# An antibody Fv against an ASCH domain-containing protein

The target is an ASCH domain-containing protein: MNNIEAFWQQYCDSEGMENIRYKEAFQFGEKADWLAGLVEEGTKTATCSSFPLYEREGESLPEIGDYQIVLNSKDEPVAIIQSYSIEIYPFNEVPVDFALAEGEGTYEEWKEAHVAFFSKELSAQGLEFTEEMLTVCDRFKKVFPK

The starting design is an Fv with heavy (HC) and light (LC) variable domains: VH: EVKLEESGGGLVQPGGSMKLSCAASGFTFRYYPMDWVRQSPEKGLEWVAEINIRLNNYAIHYAESVKGRFTVSRDDSKSSVYLQMNSLRAEDTGIYYCSGNRLQYWGQGTLVTVSA VL: QVVLTQSPGIMSASPGEKVTITCSASSSVSLFYWFQQKPGTSPKLWIYSADILLSGVPARFRGSGSGTSYSLTISRMEAEDAATYYCQQYQNRIRTFGGGTKLEIK

This is the structural model for those sequences.
């Protein structure tokens, strides 16, 4: 059993959960150690991702109730999160309160960082970022560690 | 302004069939799962069915009490969700609500009465 | 299928009283919600993820609980809080509601 599976099993044991699985284990796309730390301390309670990449890959969108495991830059598990709200917005229509829930600073700092991140991410796939790009806005709660 | 309008309710005999419709406006319908929820004085609120979006394979789930008798469907081009109800029983009597975005949006409901 | 049992079924409270409504689950649940419904209206989502108030919900409301045991508390009852409250769980794409608690003002 690898350390990610052991971490998941520890959570399941603590909750008396059986036959429930996490959807994925992941690193945030940049500054993975910092953002994982924000989740662990409870400052980061939301994340947004690009809708076009879900469409391109034919991947299912996240669902409410999904568990995910946040990894640091060394692929070590830091926290388990559970989504409770999934909404789709054009980037330029993402609510300010959602942007602040990402815990990454002011709205302007959040916007600058995400323009840079999405521009790089989409360019790597031969796609162009625009401010009308649809985003998947995921609000979550850290459920483990307590 | 988000609006959900249910229609198609009425009186039906036990064993009969009925189809409910719900027209949505004020949000981008195709991005959100849709649900049917019913309510009766005896049982309160009962979730009936969910139908997911295209990217989630239009996955459908039913409450056990209606599985095999009810069919949910959606038409994204018409921003509409439907509930086909077959083999109706007295216990299916209630107000049927259309609900969207994980039970955040609600219509006013349509009354279904199953009575001899 | 998870069964939710609400208690009490009906209760009354005077203005300013603390109110507690409970909901127990037959097994642990993934997500937990509360809905408020007033006569002649559709239900309203009130609290999600057990303890997160929807925007516009008065701060006198609080949700708490985990596992199989959940509660909704009103720190000081007000007349507008008279309503029926439903708990609801979501797990494995299935939702179930509690039987409801009708809260009346004295």
């Amino acid at each position: 059993m690898n350390n990610i599976e052991a971490f998941w099993q520890q959570y399941c044991d603590s909750e008396g959960m059986e036959n429930i699985r996490y959807k994925e284990a992941f690193q945030f796309g940049e500054k993975a150690d910092w953002l994982a730390g924000l989740v662990e301390e409870g400052t980061k309670t939301a994340t947004c991702s690009s809708f076009p990449l879900y469409e391109r890959e034919g991947e299912s969108l996240p669902e409410i109730g999904d568990y995910q495991i946040v990894l640091n830059s060394k692929d070590e598990p830091v926290a388990i999160i559970q989504s409770y709200s999934i909404e789709i917005y054009p980037f330029n229509e993402v609510p300010v309160d959602f942007a602040l829930a990402e815990g990454e600073g002011t709205y302007e700092e959040w916007k600058e960082a995400h323009v840079a991140f999405f521009s790089k991410e989409l360019s790597a796939q031969g796609l162009e970022f625009t401010e009308e790009m649809l985003t998947v806005c995921d609000r979550f709660k850290k459920v483990f560690p307590k | 302004e988000v609006k959900l309008e249910e229609s198609g309710g009425g009186l039906v005999q036990p064993g009969g069939s009925m189809k409910l419709s719900c027209a949505a406006s004020g949000f981008t319908f195709r991005y959100y799962p849709m649900d049917w929820v019913r309510q009766s004085p005896e049982k309160g609120l009962e979730w009936v069915a969910e139908i997911n979006i295209r990217l989630n394979n239009y996955a459908i789930h039913y409450a056990e009490s209606v599985k095999g008798r009810f069919t949910v469907s959606r038409d994204d081009s018409k921003s509409s969700v439907y509930l086909q109800m077959n083999s109706l029983r007295a216990e299916d009597t209630g107000i049927y609500y259309c609900s969207g975005n994980r039970l955040q949006y609600w219509g006013q409901g349509t009354l279904v009465t199953v009575s001899a | 299928q998870v069964v939710l049992t609400q208690s009490p079924g009906i209760m009354s409270a005077s203005p300013g009283e603390k109110v507690t409504i409970t909901c127990s689950a037959s097994s642990s649940v993934s997500l937990f919600y509360w809905f408020q419904q007033k006569p002649g209206t559709s239900p309203k989502l009130w609290i999600y993820s057990a303890d997160i108030l929807l925007s516009g919900v008065p701060a006198r409301f609080r949700g708490s609980g985990s596992g199989t045991s959940y509660s909704l508390t009103i720190s000081r009852m007000e007349a507008e809080d008279a309503a029926t409250y439903y708990c609801q769980q979501y797990q494995n794409r299935i939702r179930t509601f509690g039987g409801g608690t009708k809260l009346e003002i004295k």

Residues are numbered sequentially along each chain. All structures here are predicted, and every effect on binding is a model's judgment of the interface, not a measurement.

The HC loops cover target F51, L61 and I88 and form a hydrogen bond with target E87. The LC lies over target I64 and Y84, with LC D51 pairing with target K141. Both chains reach target E63.

## The HC loops and target F51 and I88

Step 1 is HC T28H+L55Y. T28 has no steady contact, while L55 rests against target F51, E55 and L61. The calculation favors the pair, which becomes the working design. H28 grazes target P90, and Y55 keeps the leucine's partners. The larger ring may cover this mostly nonpolar patch better, though either mutation could be responsible.

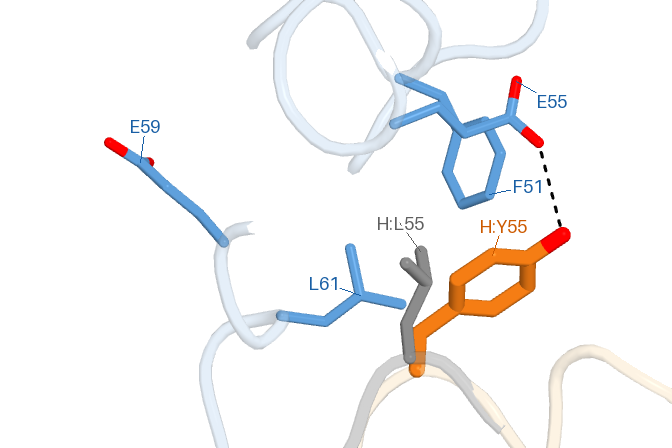
HC L55Y beside target F51, E55, E59 and L61, with the old side chain gray, the new one orange and target residues blue. The close-ups each come from a single predicted structure, whose polar contacts are dashed; the text counts only contacts that most of the models share.

Step 2 combines HC Y31M with LC R93K. Y31 touches target F51, I88 and L134, and R93 lies against target E63. Predicted binding is about the same, so neither is kept. M31 holds the same hydrophobic contacts and K93 forms a salt bridge with E63, but HC N56 and N101 lose hydrogen bonds, perhaps cancelling any gain.

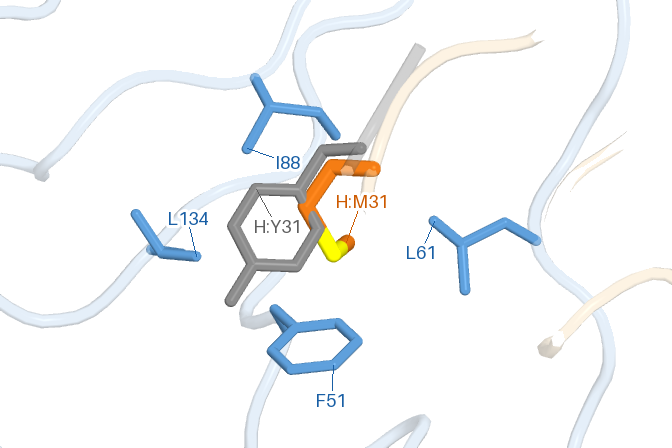
HC Y31M with target F51, L61, I88 and L134.

In step 3, HC Y32L+Q104H replaces a tyrosine that leans on target E87 and hydrogen-bonds to the target I88 backbone, and a glutamine that only brushes E87. The calculation strongly disfavors it. H104 stays marginal and L32 has no steady contact. Leucine is shorter and lacks a hydroxyl, so losing the tyrosine is the likelier cause.

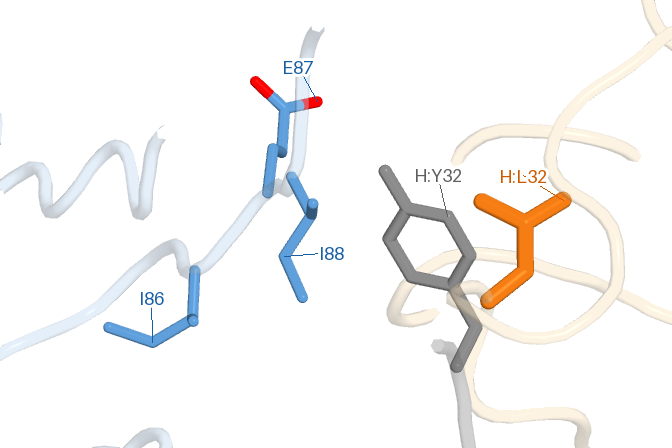
HC Y32L with target I86, E87 and I88.

Step 4 tries HC I53L+Y55M, where I53 skims target L61 and Y55 covers target F51, E55 and L61. The model sees little difference, and the working design stands. L53 settles against L61, while M55 keeps the tyrosine's partners and adds target Y54. A flexible hydrophobic side chain seems an adequate substitute for the ring.

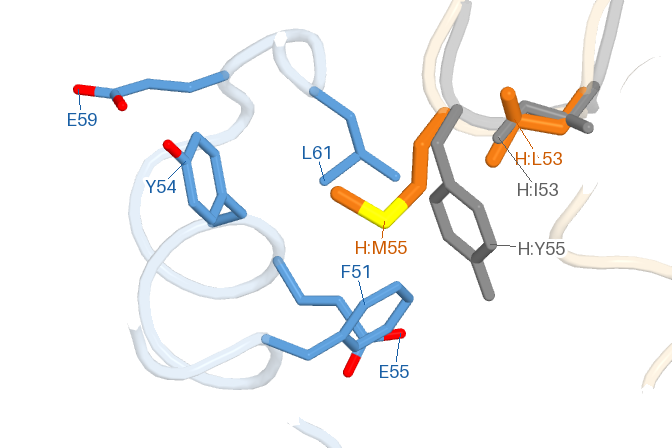
HC I53L+Y55M with target F51, Y54, E55 and L61.

Step 5, HC Y32I+Y55R, changes the tyrosines facing target E87 and I88 and the target F51 patch. This variant is far less likely to bind, by the model. I32 hardly reaches I88, and R55 leaves F51 for target G58 through L61, bonding to the G58 backbone. HC N101 also loses its bond to E87. Both tyrosine sites give up contacts, so either could explain the drop.

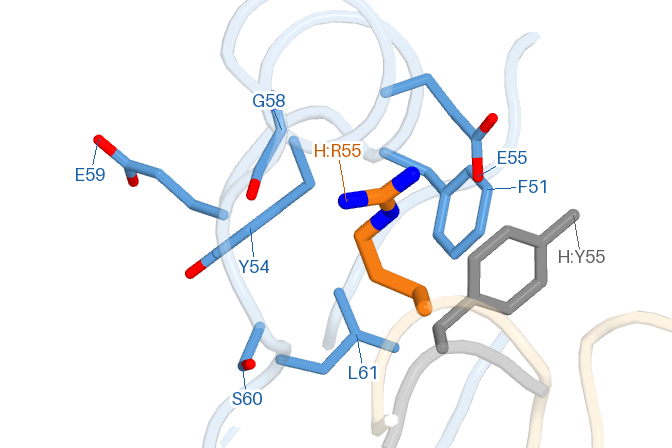
HC Y55R with target F51, G58, E59, S60 and L61.

## Around target E63 and I64

Step 6 pairs HC R102H with LC R93K. R102 forms a salt bridge with target E63 and touches target I64, while R93 lies alongside E63. The change is predicted to strengthen binding and is carried forward. H102 retains I64, and K93 takes over the salt bridge. Since R93K brings no net gain in step 2, the histidine or the combination may matter, perhaps by easing the crowding of positive charge.

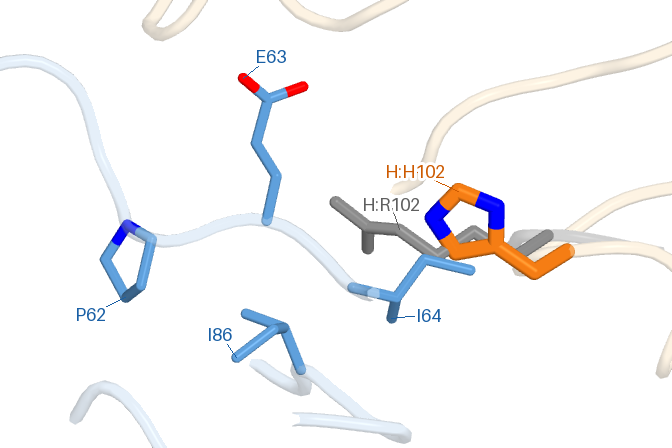
HC R102H with target P62, E63, I64 and I86.

Step 7 brings HC N56L and LC S30L. N56 hydrogen-bonds to the target L61 backbone and touches target E63, and S30 bonds to target Q82. By the model, the result is more likely to bind, and both mutations join the working design. L56 lies against L61 and E63. L30 reaches target G65 and Y67 while its backbone bonds to Q82, and HC H28 gains a hydrogen bond to target E93. Extra buried nonpolar surface plausibly helps.

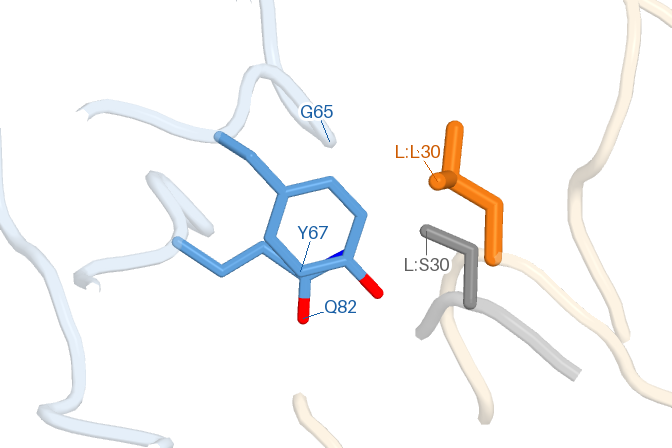
LC S30L with target G65, Y67 and Q82.

## The target Y84 face and the HC loops

Step 8 is LC L31H+S49E. L31 contacts target I64, G65 and Y84, while S49 sits against Y84 and hydrogen-bonds to target K141. Predicted binding weakens sharply. The model cannot place the binder with confidence, so there are no new contacts to interpret. A polar ring and a longer, charged side chain may fit poorly around Y84.

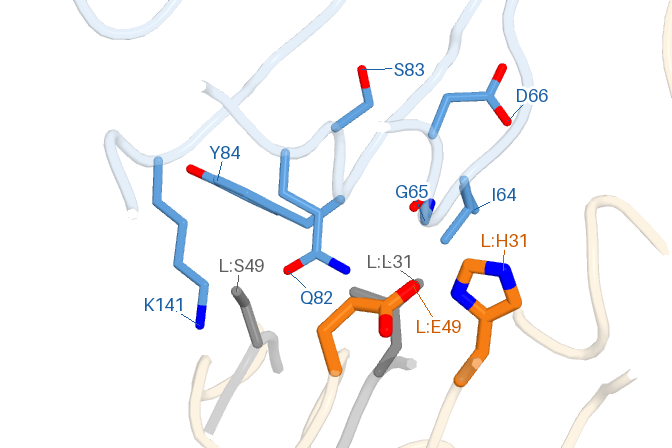
LC L31H+S49E with target I64, G65, Y84 and K141.

In step 9, HC L56N+N101G alters the leucine on target L61 and E63 and the asparagine bonded to target E87. The calculation disfavors it. N56 recovers its bond to the L61 backbone, but G101 has no steady contact. The cost could come from the missing E87 bond, reduced nonpolar contact or a looser loop.

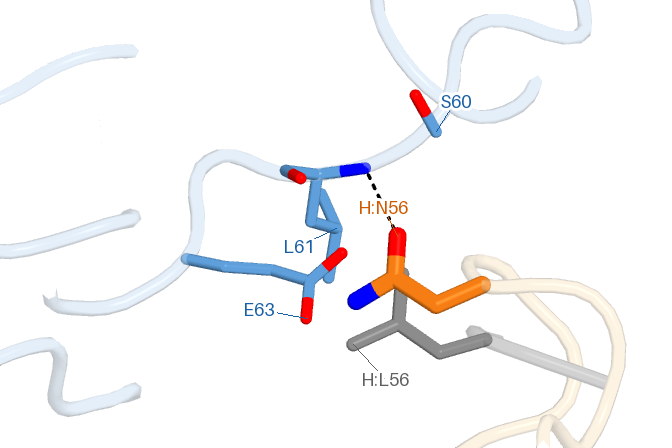
HC L56N with target S60, L61 and E63.

Step 10, LC L31D+S49Y, returns to the leucine over target I64, G65 and Y84 and the serine holding target K141. The design is much less likely to bind, by the model, and it docks differently. D31 lands by target T106 and Y107, close to the like charge of target E108, while Y49 meets target V96, L100 and Y107. The original site probably cannot accommodate the charge, the bulk, or both.

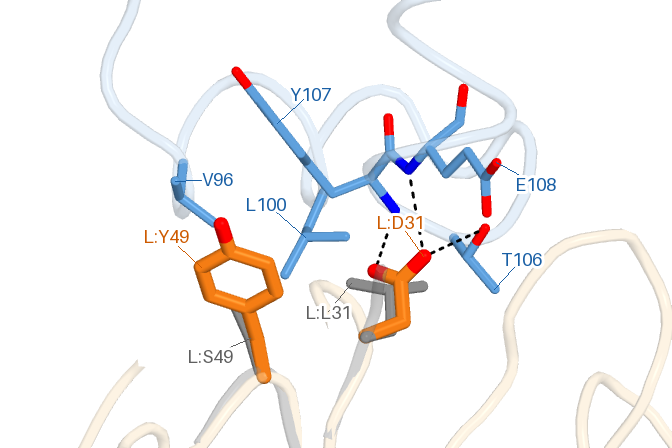
LC L31D+S49Y with target V96, L100, T106, Y107 and E108, the old binder laid onto the new pose.

Step 11 applies HC Y55L+H102R, restoring starting residues. At this stage Y55 touches target F51 and H102 touches target I64. The reversal is predicted to weaken binding. L55 contacts F51 and target L61, R102 meets I64 without its former salt bridge, and HC L56 loses target E63. This agrees with steps 1 and 6 without showing which ring matters more.

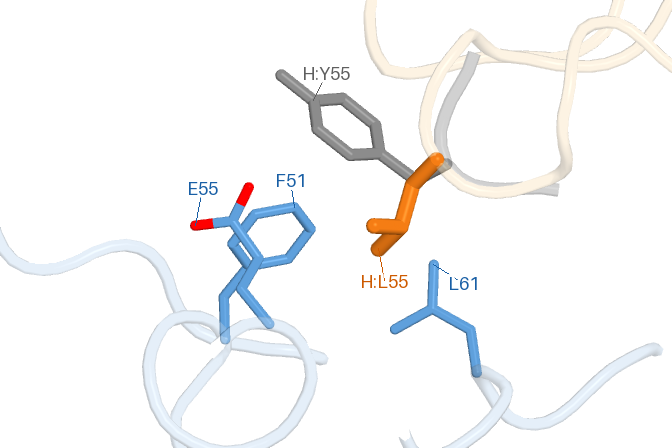
HC Y55L with target F51, E55 and L61.

Step 12 tests LC Y48H+S49T. Both original residues flank target Y84, and S49 also bonds to target K141. The pair is disfavored by the calculation. H48 and T49 still touch Y84, but the hydrogen bonds from position 49 to K141 disappear. Threonine's extra methyl may disturb that geometry, and histidine offers a smaller ring.

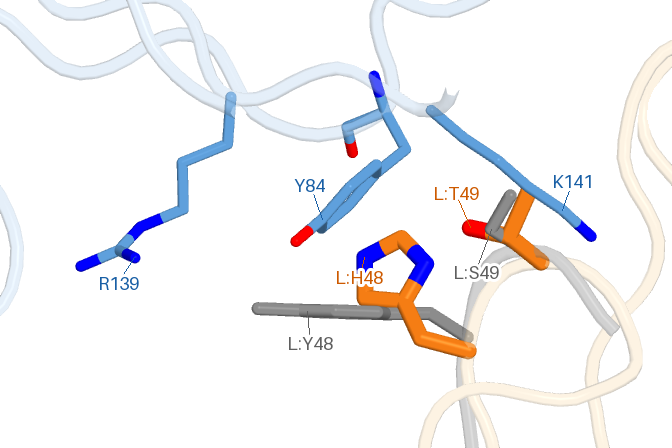
LC Y48H+S49T with target Y84, R139 and K141.

Step 13, LC S49Q+K93F, replaces the serine at target Y84 and K141 and the lysine paired with target E63. Binding is predicted to weaken. Q49 stays on Y84 but bonds to target Q82 instead of K141, and F93 makes only glancing contact with E63. Losing either polar link could account for this.

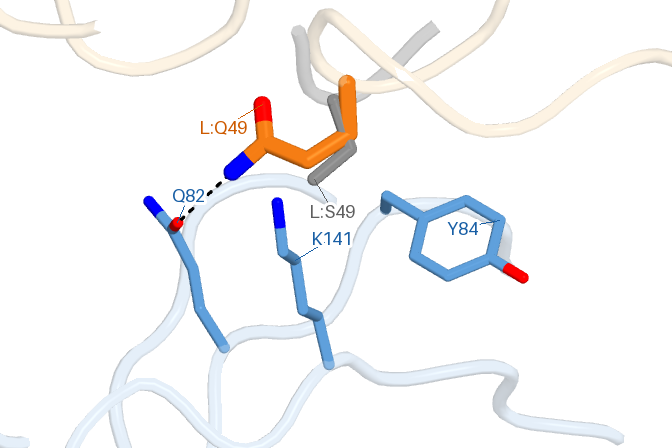
LC S49Q with target Q82, Y84 and K141.

Step 14 joins HC Y31E with LC R95T. Y31 rests on target I88 and L134, and R95 just reaches target I64. The calculation heavily disfavors the change. E31 keeps the same neighbors, T95 has no steady contact, and HC L56 loses target E63. A carboxylate against hydrophobic residues is probably costly, as may be removing positive charge near an acidic surface.

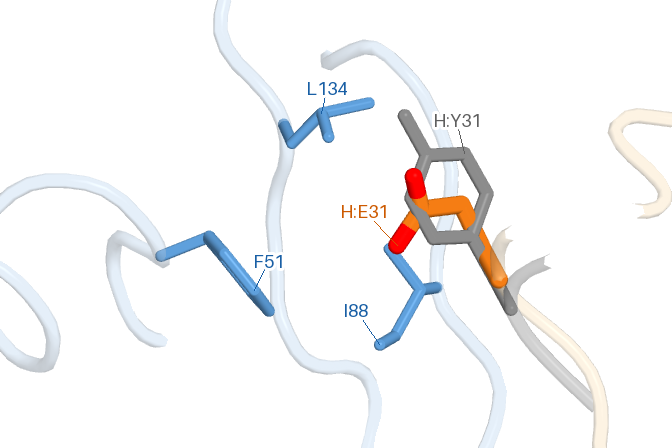
HC Y31E with target F51, I88 and L134.

## What the target wants

The best design comes from step 7 and carries HC T28H+L55Y+N56L+R102H and LC S30L+R93K. With a confidently modelled interface, it is far more likely to bind than the start, by the model.

Its sequence is: VH: EVKLEESGGGLVQPGGSMKLSCAASGFHFRYYPMDWVRQSPEKGLEWVAEINIRYLNYAIHYAESVKGRFTVSRDDSKSSVYLQMNSLRAEDTGIYYCSGNHLQYWGQGTLVTVSA VL: QVVLTQSPGIMSASPGEKVTITCSASSSVLLFYWFQQKPGTSPKLWIYSADILLSGVPARFRGSGSGTSYSLTISRMEAEDAATYYCQQYQNKIRTFGGGTKLEIK

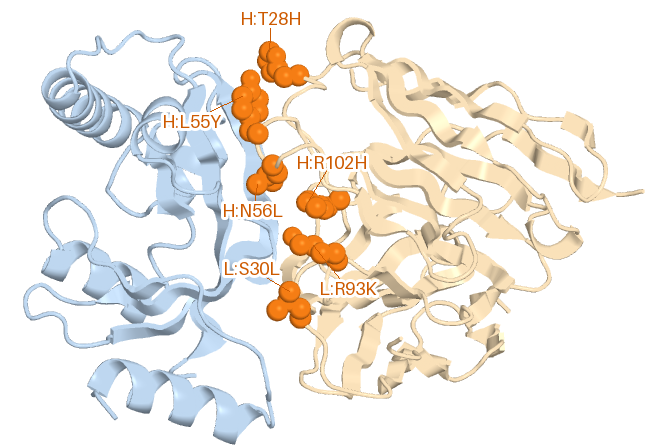
The final complex, with the target pale blue, the binder pale orange and side chains that differ from the start as orange spheres.

Because mutations come in pairs, preferences at single positions are inferences. The predictions favor large, uncharged side chains at HC 31, against target I88 and L134, and at HC 55, against target F51. Tyrosine suits both, and methionine appears tolerated. They also favor leucines at HC 56 and LC 30 and 31, covering target L61, I64, G65 and Y67, with HC H102 on I64 and LC Y48 on target Y84.

The favored polar links run from HC Y32 to the target I88 backbone, HC N101 to target E87, HC H28 to target E93, LC K93 to target E63, and LC S49 and D51 to target K141. The predictions argue against aliphatic replacements for HC Y32, anything larger than serine at LC 49, and charged or polar substitutions over the hydrophobic patches.